# An antibody Fv against the LpqB beta-propeller protein

The target was the lipoprotein LpqB beta-propeller domain-containing protein from Nocardioides daphniae.

Target sequence (residues cited without a prefix): MDGTRAVGVSSDGRSAVRAVLEKGAAPDTVLTGASGLLRPVFDFSGRVWFVDRAPSGARVQVMGPDEDPVEVDVPGVSGEDVTLFLVSRDSSRLVAVVRGPAQDRLVVSRIEHSPAGGLPRFTRARAIARRGDAARRVTDIGWRSR

Starting Fv (heavy chain H:, light chain L:, each numbered sequentially): VH: QVQLQESGPGLVKPSETLSLTCTVSGGSSEGVITRSGWIRQPPGKGLEWIGSIRQSGRTYYNPSLKSRVTISVDTSKNQFSLKMNSMTAADTAVYYCARSEMDISGRSSNLNYTAFDYWGQGTLVTVSS VL: QSALTQPPSVSGAPGQRVAISCTGSSANIGTGSKVHWYQQLPRTAPKLLIYGNSNKLSGVPDRFSGSQSGTSASLVITGLQPEDEADYFCQSYDSREKQWVFGTGTKVTVL

All structures and binding outcomes here are computed predictions, with no measured affinities behind them.

## CDR-H3 and its neighbours

Step 1 made H:N110S in CDR-H3, and predicted affinity increased. The asparagine had hydrogen-bonded to the backbone of E71, whereas the serine packed against V70. In CDR-H2, H:Y60 also gained packing on D68. A smaller side chain may have let the loop settle more comfortably, outweighing the lost bond. This design became the running best.

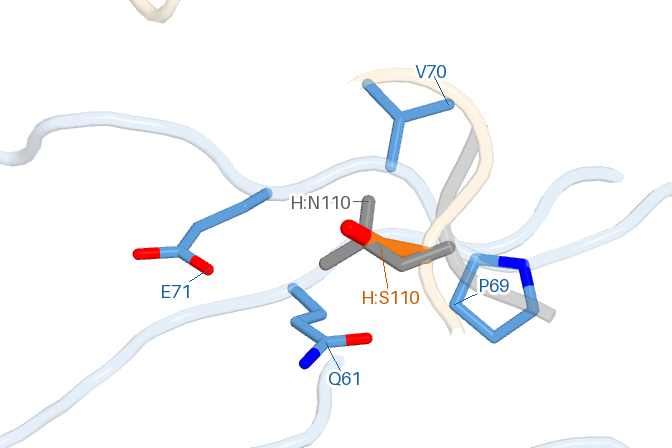
H:N110S near Q61, P69, V70 and E71, with the old side chain gray, the new one orange and target residues blue. Only one of the repeated predictions is pictured each time, with dashes for its possible hydrogen bonds; a bond that most other predictions lack is treated as absent in the text.

Step 2 tried H:S109H next door and gave a poorer predicted binder. The serine had hydrogen-bonded to the backbone of T32, while the histidine only grazed P69. The salt bridge from L:K34 to D73 and the packing of L:R96 on A116 also disappeared. A ring probably fitted badly where a short hydroxyl side chain had reached the backbone.

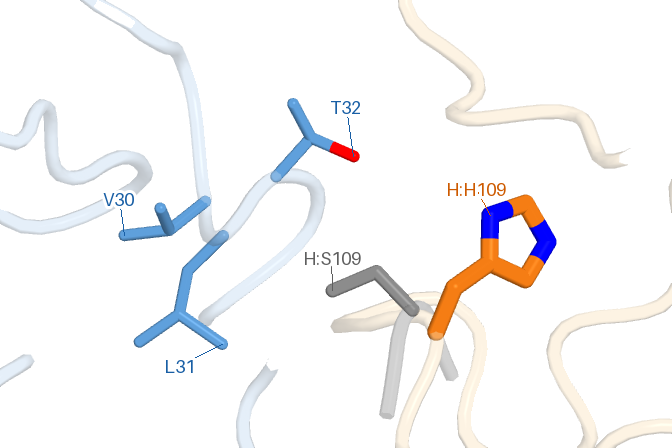
H:S109H with V30, L31 and T32.

With H:R54L + H:S108L in step 3, predicted affinity decreased sharply, and the complex could not be modelled reliably. H:R54 in CDR-H2 had formed salt bridges with D28 and D68 and a hydrogen bond to the T29 backbone, despite lying near the positive R18. H:S108 in CDR-H3 had only brushed R59, Q61 and E71. Leucine cannot replace arginine's polar bonds, a plausible cause, although the edits were not separated.

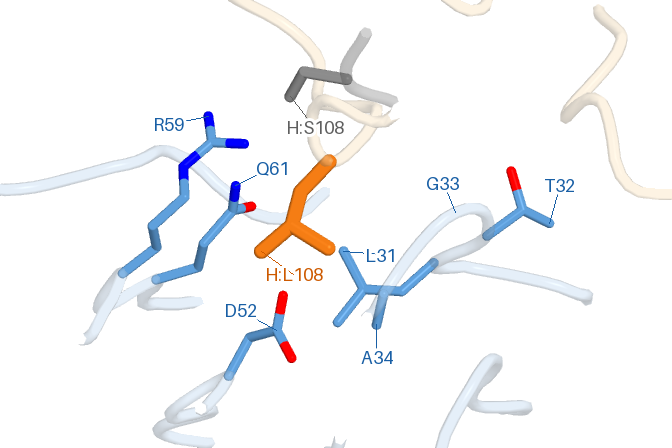
H:S108L with nearby L31, T32, R59 and Q61.

Step 4, H:N112T in CDR-H3, produced a much poorer predicted binder. The asparagine had packed against V70 and E71 and hydrogen-bonded to the E71 backbone. Threonine kept only faint contact with either, and the light-chain contacts to D73 and A116 were lost. Its shorter, branched side chain apparently lacked the amide's reach.

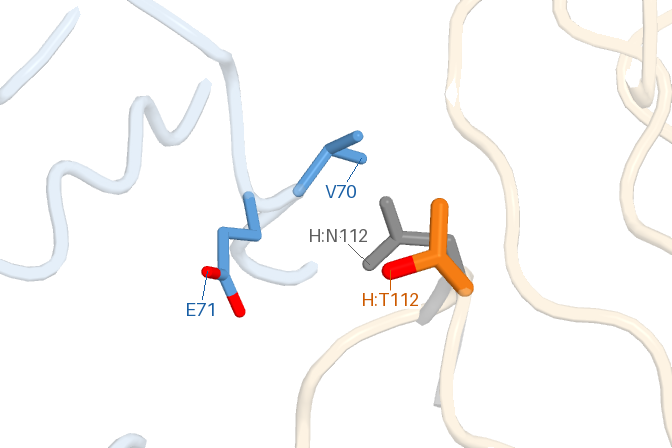
H:N112T beside V70 and E71.

Predicted affinity decreased steeply in step 5, which combined H:L111N + L:Y93V. H:L111 in CDR-H3 had rested on D68 and V70, its backbone hydrogen-bonding to that of P69, while L:Y93 in CDR-L3 had scarcely reached V70. No dependable pose emerged. Replacing leucine with a polar amide may have spoiled the packing, but removing the tyrosine ring could also have unsettled the loops.

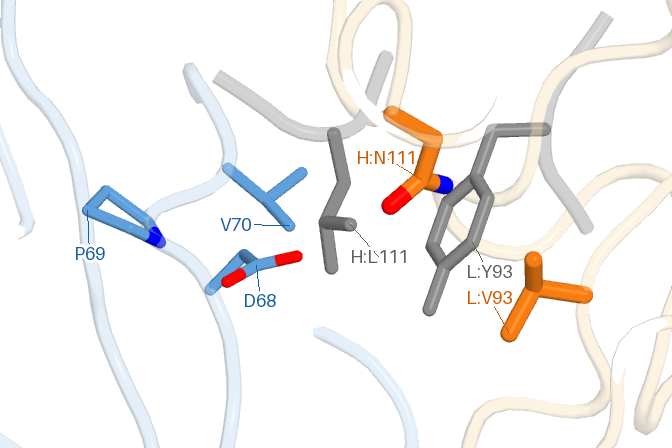
H:L111N + L:Y93V with D68, P69 and V70.

## The heavy chain around D68

Step 6 introduced H:R35A in CDR-H1, and the variant was a far poorer predicted binder. The arginine had formed a salt bridge with D68, which a methyl group cannot do, and the variant's placement on the target was uncertain. Because this edit stood alone, it pointed directly to H:R35 as important, probably for its charge and reach.

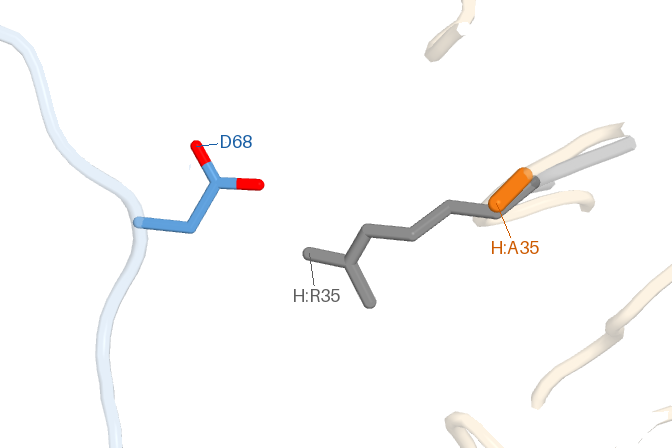
H:R35A near D68, with the variant laid onto the earlier design's pose.

In step 7, H:R58N + H:Y113M left predicted affinity essentially unchanged. H:R58 in CDR-H2 had bonded to the D66 backbone, packed on E67 and formed a salt bridge with D68. The asparagine offered a hydrogen bond to D68 instead. In CDR-H3, methionine only skimmed R59 and E71, where tyrosine had packed on E71, and H:S109 lost its bond to T32. Removing a positive charge near R18 may have offset these losses. The running best remained the step 1 design.

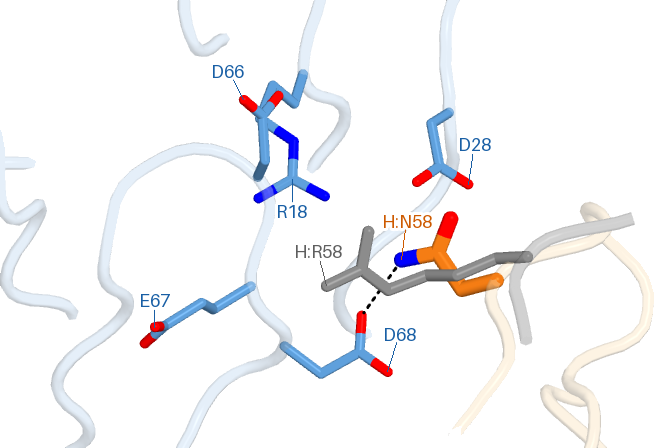
H:R58N with R18, D66, E67 and D68.

## The light-chain loops and CDR-H3

Step 8 made L:S95Y in CDR-L3, and predicted affinity decreased. Serine had packed on L119, and tyrosine extended that contact to V70 and G118. The contacts alone do not explain the decline, but they show that touching more of the target need not improve a design.

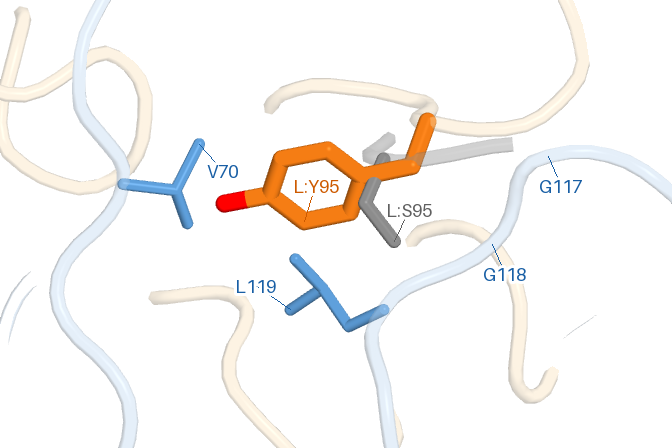
L:S95Y among V70, G118 and L119.

A much poorer predicted binder came from H:S109Y + H:S110F in step 9. In CDR-H3, the tyrosine gave up the serine's bond to T32 and found no stable partner, while the phenylalanine lay against L31 and Q61 instead of V70. The pose moved, and H:R58 lost its salt bridge to D68. Together with step 2, this suggested little room for rings in this stretch.

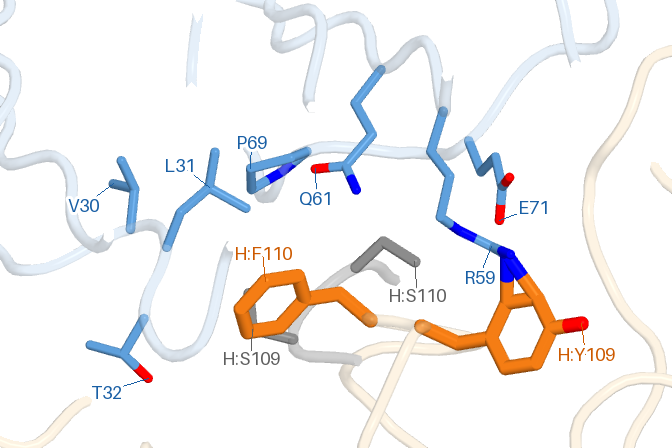
H:S109Y + H:S110F with L31, T32, Q61 and P69.

Step 10 paired H:S110Q + H:L111P, and predicted affinity decreased greatly. These CDR-H3 positions had packed on V70, with the leucine also contacting D68 and bonding through its backbone to P69. The variant could not be placed with confidence. Proline lacks a backbone NH and restricts loop shape, so it may have broken that pairing, though the longer glutamine could have contributed.

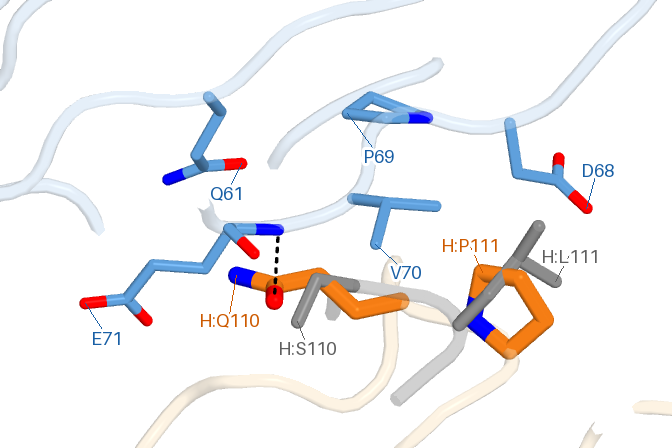
H:S110Q + H:L111P near Q61, D68, P69 and V70.

L:S26D in CDR-L1, step 11, was a poorer predicted binder. Neither serine nor aspartate made lasting contact with the target, although L:R96 stopped packing on A116. Any effect of the added negative charge was presumably indirect, and the contacts leave it largely unexplained.

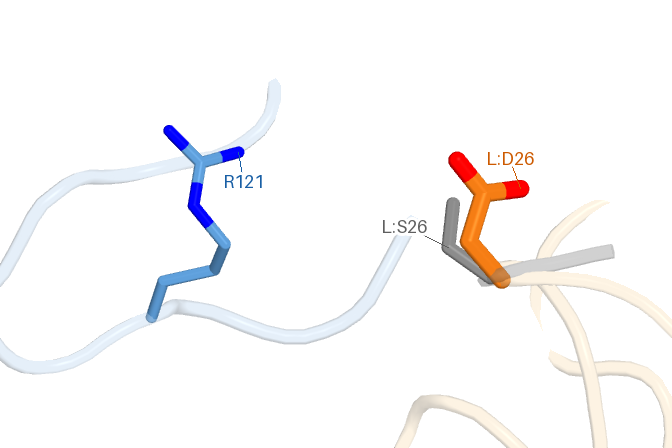
L:S26D with the target's R121.

## The loops facing R59, V70 and E71

In step 12, H:L111F + H:N112S caused a large decrease in predicted affinity. The original CDR-H3 pair had gripped D68 through E71 by packing and by hydrogen bonds to the target backbone, and no reliable pose survived the exchange. Phenylalanine may have been too bulky, or serine too short, as threonine had seemed in step 4.

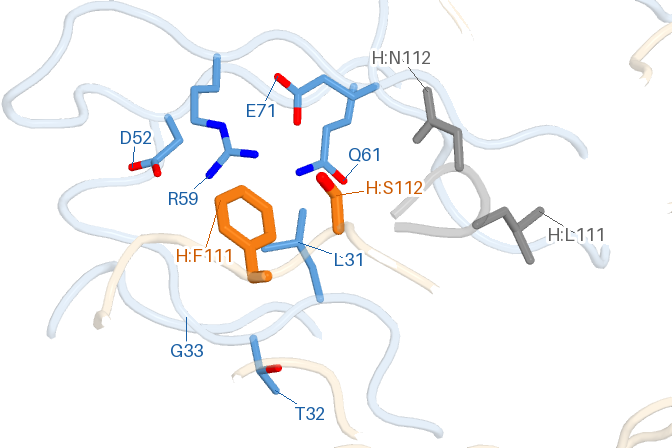
H:L111F + H:N112S laid onto the earlier design's pose, with R59, Q61 and E71.

Step 13 tried H:R107K + H:Y113R, both in CDR-H3, and yielded a far poorer predicted binder. In the running best, H:R107 had only lightly touched R59 and H:Y113 had packed on E71. The modelled pose became unreliable. A new arginine might have been expected to suit E71, but it could also have brought positive charge close to R59.

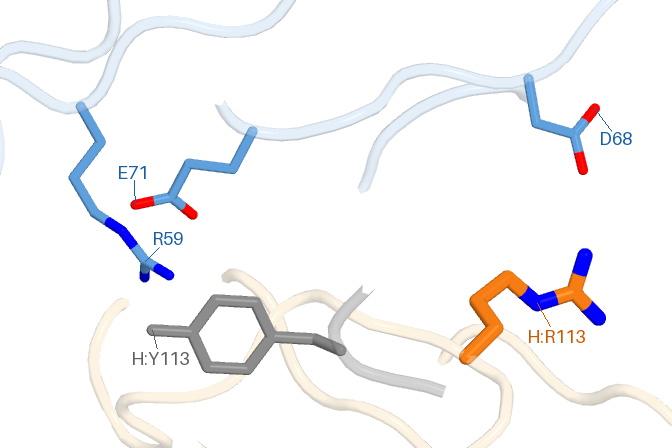
H:Y113R laid onto the earlier design's pose, with R59, D68 and E71.

Predicted affinity decreased heavily with H:Y113R + L:R96Q in step 14. The edits replaced the tyrosine on E71 and the CDR-L3 arginine on A116, and no trustworthy pose was found. H:Y113R was common to steps 13 and 14, making it the likelier cause, though it was never tested alone. Methionine's tolerance in step 7 suggested that charge mattered more than losing the ring.

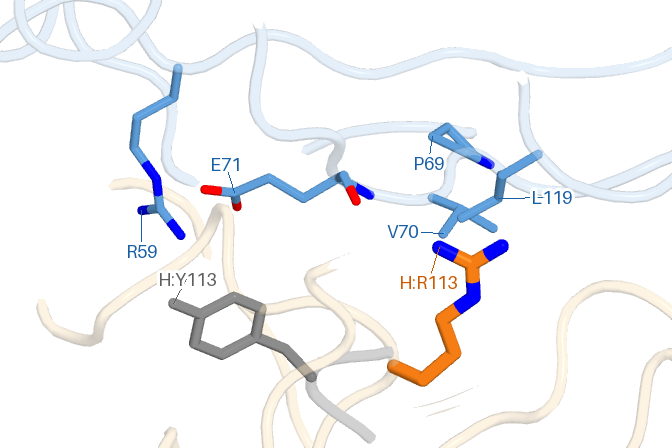
H:Y113R laid onto the earlier design's pose, with R59, V70, E71 and L119.

## The interface margins and CDR-H1

Step 15 combined H:D103E + L:G32A and gave a better predicted binder. Both residues stayed peripheral: the slight contact of H:103 in CDR-H3 moved from T32 to G33, and that of L:32 in CDR-L1 from E71 and D73 to E71 and L119. Meanwhile H:R107 gained a salt bridge with E71 and packed on R59, despite their like charges. These modest edits may have helped by repositioning the loops, though neither can be credited alone. Both joined H:N110S in the new running best.

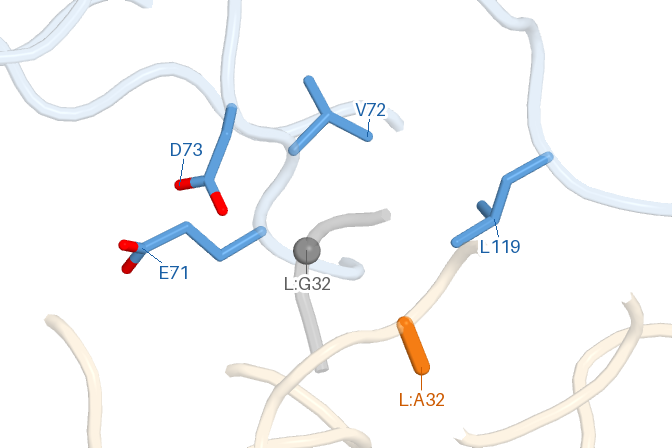
L:G32A with E71, D73 and L119.

With L:S33R + L:K98R in step 16, predicted affinity decreased sharply. The new arginine in CDR-L1 packed on L119, where serine had made no regular contact. In CDR-L3, arginine preserved lysine's salt bridge with E67 but not its hydrogen bond to the G117 backbone. H:Y60 packing on D68, the H:S109 bond to T32 and the L:K34 bridge to D73 were also lost. The added bulk may have disturbed the fit across both chains.

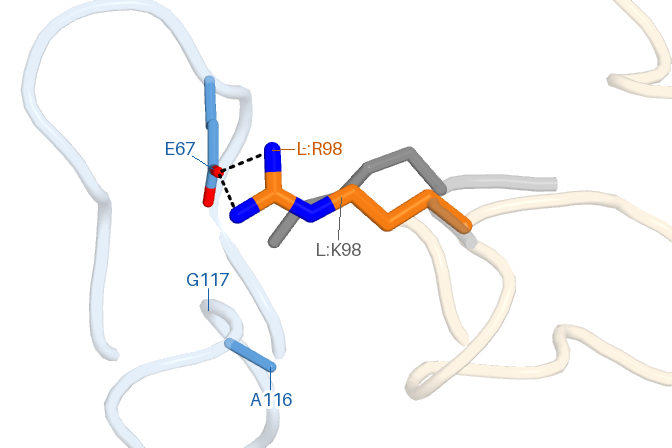
L:S33R's partner edit, L:K98R, with E67, A116 and G117.

Step 17, H:R35G in CDR-H1, gave a poorer predicted binder. The salt bridge to D68 vanished, and H:R54 also lost its bonds to D28 and T29. As with alanine in step 6, removing the arginine was unfavourable, perhaps because it also helped position neighbouring contacts. The contacts do not explain why glycine, tried on a different running best, cost less.

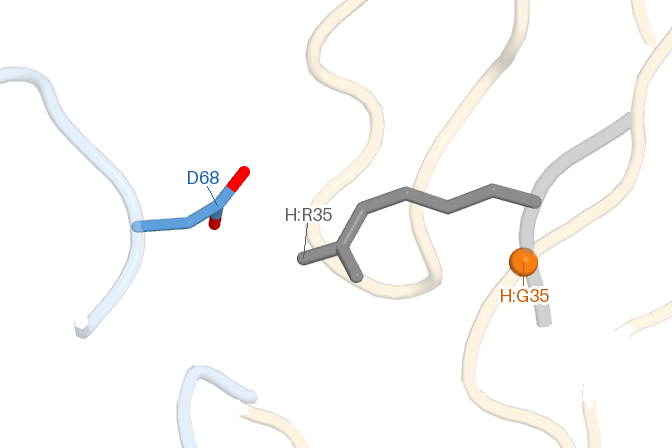
H:R35G near D68.

## What the target wants from a binder

The overall best design came from step 15 and carried H:N110S + H:D103E + L:G32A. It was a far better predicted binder than the start, with a confidently modelled interface.

Final Fv: VH: QVQLQESGPGLVKPSETLSLTCTVSGGSSEGVITRSGWIRQPPGKGLEWIGSIRQSGRTYYNPSLKSRVTISVDTSKNQFSLKMNSMTAADTAVYYCARSEMEISGRSSSLNYTAFDYWGQGTLVTVSS VL: QSALTQPPSVSGAPGQRVAISCTGSSANIGTASKVHWYQQLPRTAPKLLIYGNSNKLSGVPDRFSGSQSGTSASLVITGLQPEDEADYFCQSYDSREKQWVFGTGTKVTVL

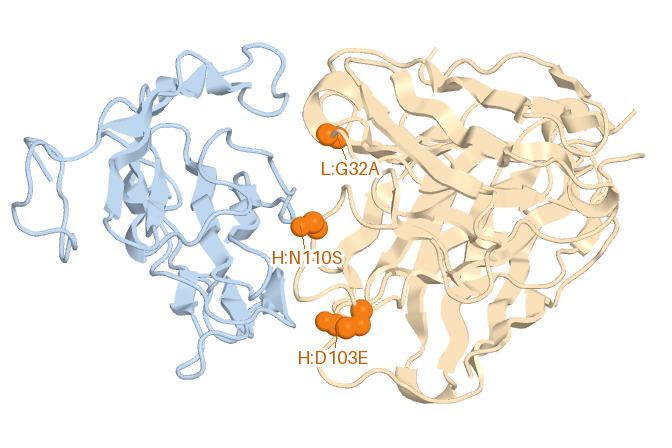
The whole final complex, with the target pale blue, the binder pale orange and side chains that differ from the start shown as orange spheres.

The predictions favoured positive side chains facing the acidic patch: H:R35 on D68 and probably H:R54 on D28 and D68. H:R58 appeared more negotiable. Along P69 to E71, they favoured asparagine at H:112 and keeping leucine at H:111, although that leucine was only ever changed in pairs. Small serines suited H:109 and H:110, which in the final model hydrogen-bonded to the T32 backbone and Q61 respectively.

Around this core, H:I33 packed along T29 to T32, H:R107 paired with E71, L:K34 with D73 and L:K98 with E67, while the small L:T31 and L:S95 rested on L119.

The predictions argued against rings at H:109, H:110 or L:95, shorter side chains at H:35 or H:112, aspartate at L:26 and probably positive charge at H:113. The predicted gains came from small, conservative edits that left the D68 salt bridges and the grip of H:L111 and H:N112 intact.